Client: The target is Lipocalin 1 from Rhipicephalinae ticks: MLPGYKMNPSTVIMLLSLAATVLLGEGQDLPERQPHLGVYQDESKCFPFQGTLYLIYRNFEEDKYVGGKAACVRGSQSGDAVDGAIPMLIEFGEGEKLESTFTLMSSPGYNVSNVINITPKDNPNDAFNLTAAFCDCAQCKVLRHSYIDNGAGCSYWVKDQALNEPNTCCQFVYALLCGTKKYQVYEDGC

The starting minibinder is: KFDYFKYLKLADEHLDPEEALKRVRKLRKNWPKFPPNSDLSEEEFKKIMDRAEKRLEKKIKKQ

Folding the sequences together gives this model.
Amino acid sequence: MLPGYKMNPSTVIMLLSLAATVLLGEGQDLPERQPHLGVYQDESKCFPFQGTLYLIYRNFEEDKYVGGKAACVRGSQSGDAVDGAIPMLIEFGEGEKLESTFTLMSSPGYNVSNVINITPKDNPNDAFNLTAAFCDCAQCKVLRHSYIDNGAGCSYWVKDQALNEPNTCCQFVYALLCGTKKYQVYEDGC
Amino acid sequence: KFDYFKYLKLADEHLDPEEALKRVRKLRKNWPKFPPNSDLSEEEFKKIMDRAEKRLEKKIKKQ
Repeated sequence: MLPGYKMNPSTVIMLLSLAATVLLGEGQDLPERQPHLGVYQDESKCFPFQGTLYLIYRNFEEDKYVGGKAACVRGSQSGDAVDGAIPMLIEFGEGEKLESTFTLMSSPGYNVSNVINITPKDNPNDAFNLTAAFCDCAQCKVLRHSYIDNGAGCSYWVKDQALNEPNTCCQFVYALLCGTKKYQVYEDGC
Repeated sequence: KFDYFKYLKLADEHLDPEEALKRVRKLRKNWPKFPPNSDLSEEEFKKIMDRAEKRLEKKIKKQ
């Protein structure tokens, strides 16, 4: 036992609550991970879609699953869903492509699908999750990356039809939940 | 319709008060000239952000 160190009951309760949160799943302690916010996080309303969703910026520099540091990361639906598996093409850099399927899932306690599981066609063992902090399917999304900073990684995405709009709800949510750091991914000409 | 108050409440309840205040102030400084599709008037939004900022300032003072 460390000399002079004592834990009061309140400290013990706090530590046990934190440990239980970690054991229940990655990202469960994120501020927006609350089932009653599911109405703002329902990814099932965003599929099927036409057109392209562009990554604008994120709060981390490199995405090991989606093109590293490449610019112009964007996604589009490449065919009809089959048994809940949605074929998706993710493009980045200079003509690089990731063929994948998206499957929708729910975080613990949710009654809507707030989680997108992305399974690469050629490397199914490299599947990863993106989870909605907020989505407006016609305009923009703020997504958490389960594999970045214990699920705290964040990105801001905009539909092609909304690229010239302020998308103020998404920018509000990003600034509030993801912080002020932005690594720009979208460039003119994408 | 998007409820800005529900998301502002997250900052008040789940973030470090000094970090939350920094983010709230930056949001107000950078708020777009033409706010999004919201039922809130510009004046109502200002009142909500004023209240959030004052609450966070008070929490920091008590630390």

Where do they meet?

Consultant: Mainly along the target's helix from T168 to C178, along with its P31, L37, Y40 and F134. Every effect described here comes from modelling the complex, so structures and outcomes alike are computed, not measured.

Client: Round one changes the binder's L to F at position 10 and R to L at position 23. L10 touches target P31, E32, L37 and L177; R23 hydrogen-bonds to the target backbone at L176 and L177. Would this bind better or worse than the start?

Consultant: Far worse, by prediction, with no reliable placement. Leucine cannot make arginine's hydrogen bonds, which may contribute.

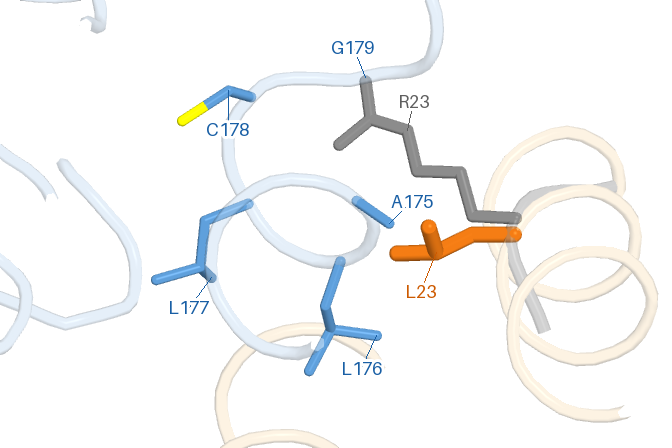
R to L at position 23, overlaid on the earlier pose by target A175 to G179, with the old side chain gray, the new orange and the target blue. Throughout, dashed lines are the polar contacts of just the one model drawn; a bond that most other predictions lack is treated as absent in the text.

Client: Can K to L at position 1 with F to Y at position 2 be considered beneficial? K1 grazes target Y40; F2 nestles among target Y40, F134, C169, F172 and V173.

Consultant: No, it is predicted to be detrimental. Neither new residue holds a contact. That greasy pocket may not accommodate a hydroxyl.

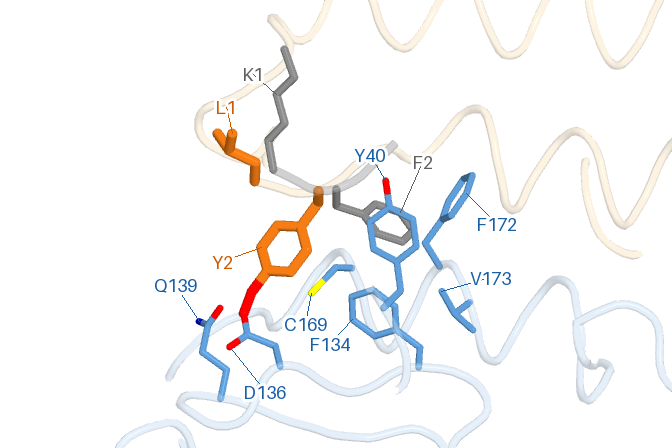
Substitutions at positions 1 and 2, with target Y40, F134 and F172.

Client: Is L to Q at position 15 with K to P at position 26 deleterious? The originals touch target P31 and T180, respectively.

Consultant: Yes, in the model. Both contacts disappear, as does binder H14's hold on target P31 and Q34. Proline may disturb the second helix.

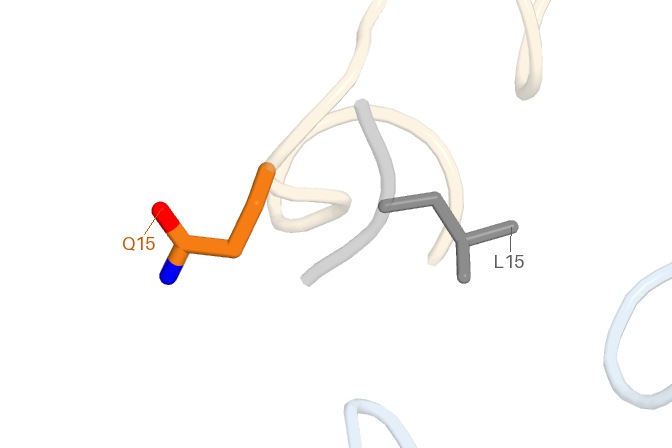
L to Q at position 15, with the old binder overlaid on the new pose.

Client: Take R to M at position 23 and L to F at position 27. R23 bonds to the target backbone; L27 rests against target F172 and A175. Better or worse than the running best?

Consultant: Predicted binding is far worse, with no trustworthy pose. Losing arginine's bonds is again a plausible cause.

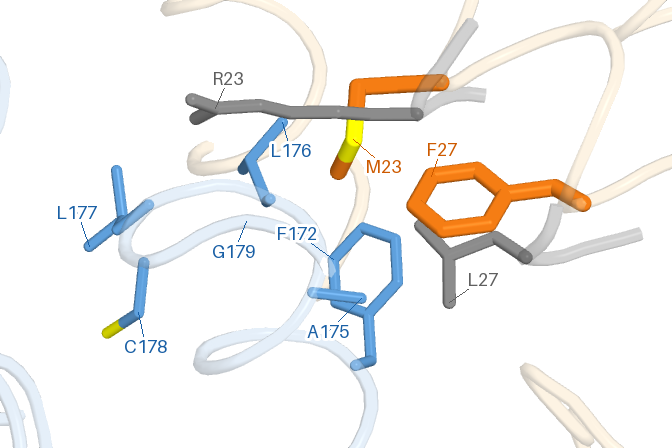
Substitutions at positions 23 and 27, with target F172, L176 and L177.

Client: Is K to S at position 6 with L to W at position 27 beneficial? K6 touches target L37, and L27 target F172 and A175.

Consultant: No, it is computed to be strongly detrimental. Serine only brushes L37, while tryptophan meets target A175 and L176 but misses F172, perhaps fitting leucine's space poorly.

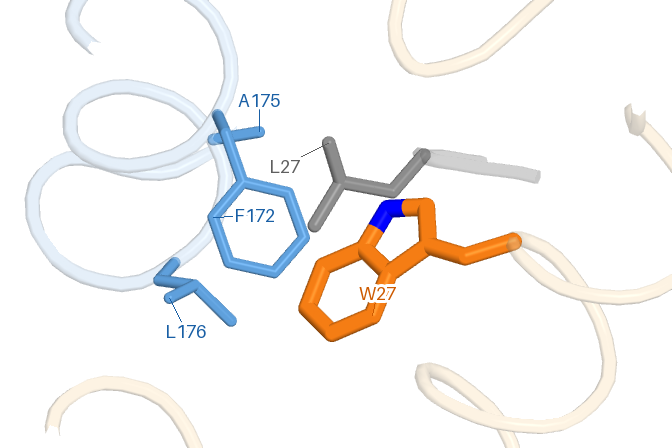
L to W at position 27, with target F172, A175 and L176.

Client: Binder L8 and L27 both contact target F172. Is L to Y at position 8 with L to Q at position 27 deleterious?

Consultant: Yes, severely in the prediction, which finds no convincing arrangement. Added polarity probably suits F172's ring poorly.

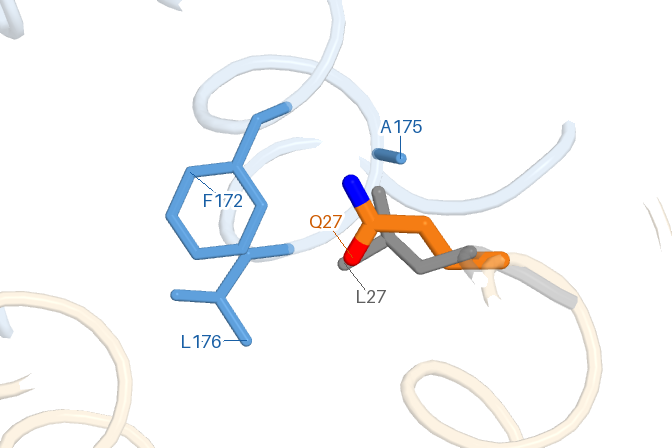
L to Q at position 27, with target F172, A175 and L176.

Client: How about K to L at position 6, L to Y at position 10 and H to L at position 14? K6 and L10 share target L37; H14 touches target P31 and hydrogen-bonds to Q34. Better or worse?

Consultant: Much worse, as modelled. Tyrosine gains a hydrogen bond to target H36 but loses target E32 and L177, and position 14 loses its bond. Those losses may outweigh the gain.

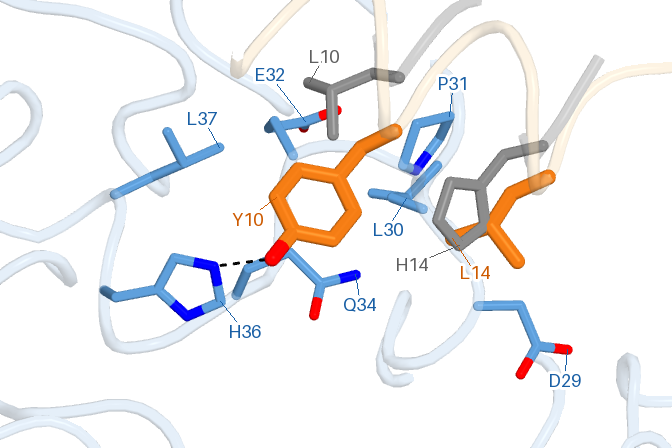
Substitutions at positions 10 and 14, with target P31, Q34, H36 and L37.

Client: Do L to E at position 8, L to K at position 10 and L to K at position 15 help? L8 meets target F172; the other two share target P31.

Consultant: No, they are expected to hurt greatly, and no dependable pose emerges. Burying charges against nonpolar surfaces is likely costly.

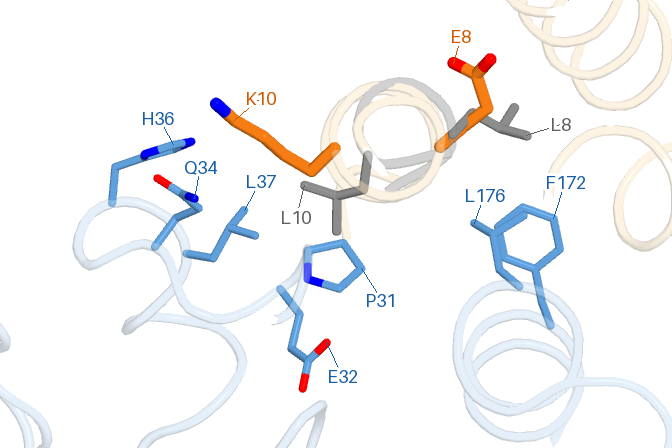
Substitutions at positions 8 and 10, with target P31, L37 and F172.

Client: Is F to H at position 2 with A to L at position 11 deleterious? F2 fills the pocket by target F134; A11 touches target L176.

Consultant: Yes, predicted binding falls sharply. The binder shifts, with histidine against target D136 and leucine against target P31, E32 and L177. A lost anchor or added bulk could be responsible.

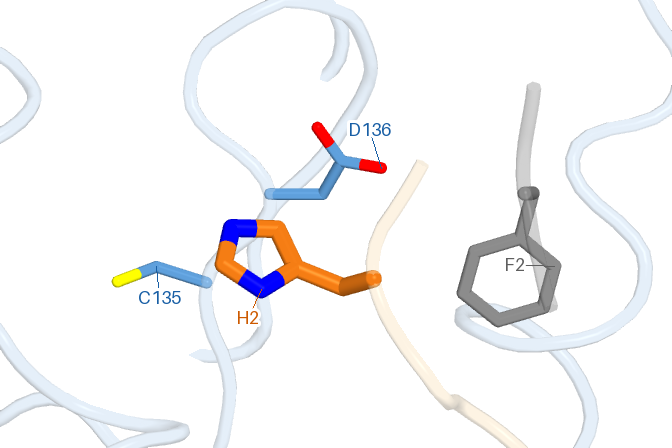
F to H at position 2, with the old binder overlaid on the new pose by target C135 and D136.

Client: Consider Y to F at position 4, Y to D at position 7 and L to V at position 8. Y4 and L8 touch target F172; Y7 contacts target L37, Y40, V173 and L177 and bonds to A133's backbone. Better or worse?

Consultant: Far worse in the model, without a credible pose. Aspartate probably cannot replace tyrosine's reach or packing.

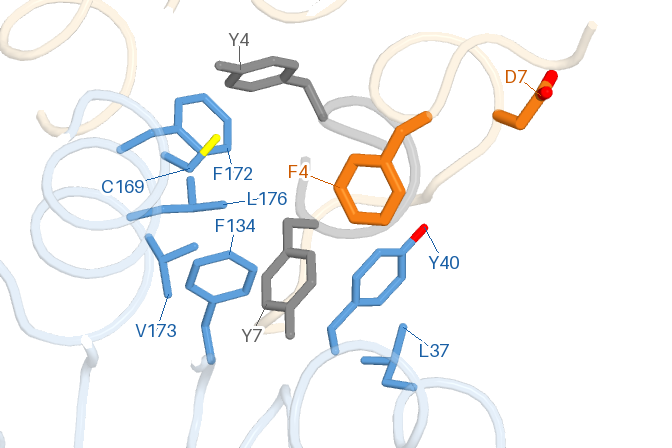
Substitutions at positions 4 and 7, overlaid on the earlier pose by target L37, Y40 and F172.

Client: Are L to V at position 10, R to Y at position 23 and P to S at position 32 beneficial? L10 and R23 both reach target L177; P32 touches target T168.

Consultant: No, they are predicted to be highly detrimental. Placement is too uncertain for contacts to explain why.

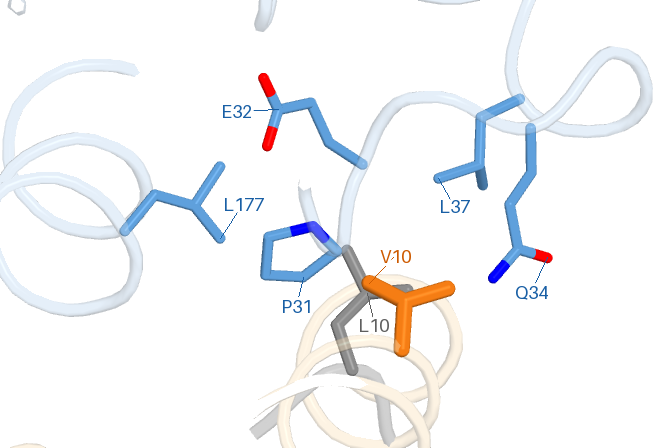
L to V at position 10, with target P31, E32, L37 and L177.

Client: Are Y to V at position 7, L to T at position 10 and P to T at position 36 deleterious? Y7 and L10 share target L37 and L177; P36 touches target T168.

Consultant: Yes, the computed loss is large, with no reliable pose. Shorter side chains may leave that hydrophobic patch uncovered.

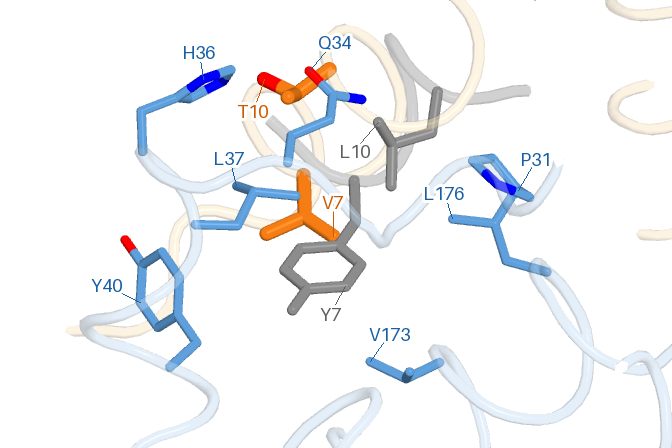
Substitutions at positions 7 and 10, with target P31, L37, Y40 and V173.

Client: Take H to Q at position 14, L to F at position 27 and E to K at position 57. H14 meets target P31 and Q34, L27 meets target F172 and A175, and E57 has no lasting contact. Better or worse?

Consultant: Far worse, by prediction. Glutamine keeps only P31, phenylalanine adds target Q171, and lysine stays unengaged. The ring may fit awkwardly, but the contacts don't settle it.

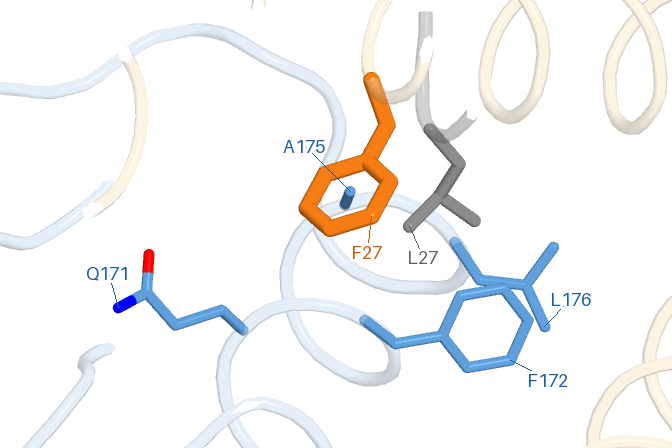
L to F at position 27, with target Q171, F172, A175 and L176.

Client: Is F to N at position 2 with Y to Q at position 7 beneficial? Both rings press against target Y40 and V173.

Consultant: No, modelled binding suffers greatly, and no clear pose remains. Small amides presumably cannot replace that aromatic packing.

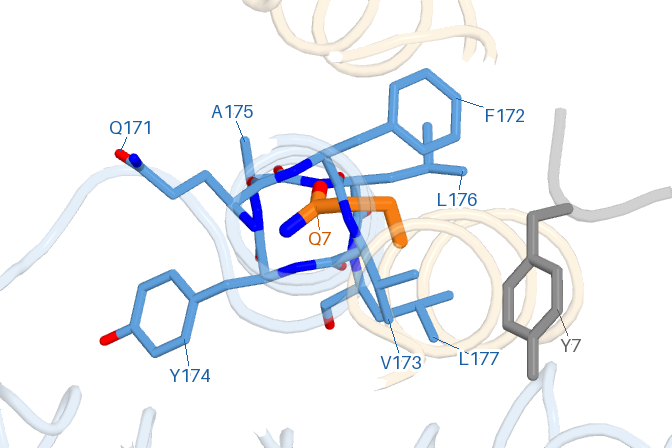
Y to Q at position 7, overlaid on the earlier pose by target Q171 to L177.

Client: Is F to Y at position 45 with A to L at position 52 deleterious? Both sit in the third helix, without consistent target contact.

Consultant: No, it is predicted to be highly advantageous, and becomes the running best. Tyrosine reaches target F172, as does binder F34, while leucine stays off the target. The pair may adjust the binder's own packing; neither can be credited alone.

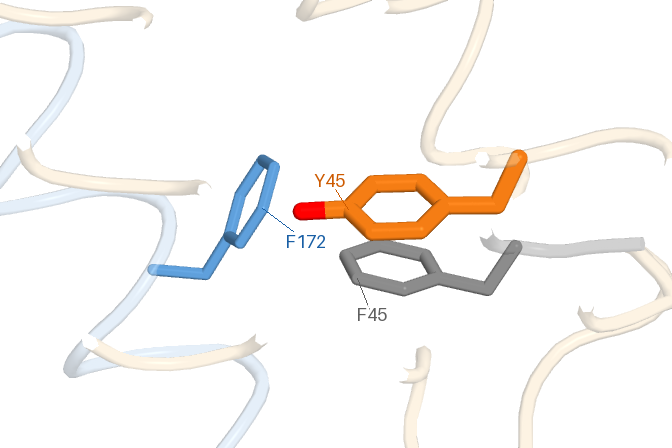
F to Y at position 45, with target F172.

Client: On that design come K to M at position 1, E to A at position 13 and H to Q at position 14. K1 skims target Y40, E13 holds no contact, and H14 touches target P31 and bonds to Q34. Better or worse than the running best?

Consultant: Better, as predicted, so all three carry forward. Methionine's backbone hydrogen-bonds to Y40, alanine stays unengaged, and glutamine keeps only P31. The new bond may help, and the Q34 bond appears dispensable here.

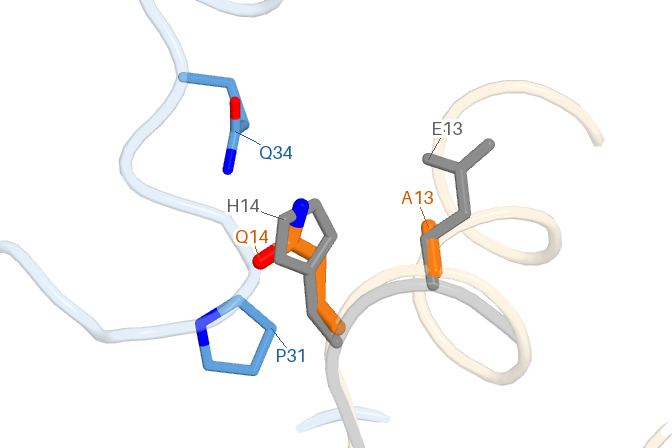
Substitutions at positions 13 and 14, with target P31 and Q34.

Client: Which design is best overall?

Consultant: The one combining those last two rounds, predicted to bind far better than the start, with a confidently modelled interface: MFDYFKYLKLADAQLDPEEALKRVRKLRKNWPKFPPNSDLSEEEYKKIMDRLEKRLEKKIKKQ

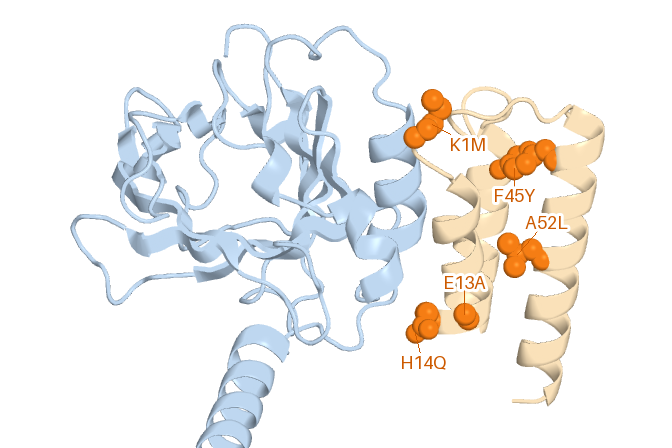
The final complex, with the target pale blue, the binder pale orange and substituted side chains as orange spheres.

Client: What does this target want from a binder?

Consultant: The predictions favor two aromatic anchors: phenylalanine at position 2 among target Y40, F134 and F172, and tyrosine at 7, bonding to target A133's backbone. They favor leucines at 8 and 27 against target F172, leucine at 10 against target P31 and L37, and arginine at 23 to bond with the backbone at the target helix's end. Binder K33, F34 and P36 cover that helix's other end.

They also favor binder M1, A13 and Q14 as a set, and Y45 with L52, though neither of that pair holds a steady target contact in the final model. Substitutions always come grouped here, so individual preferences are inferences, but the predictions argue against making the anchors smaller or more polar, removing the arginine, or trading those leucines for charged, polar or aromatic residues.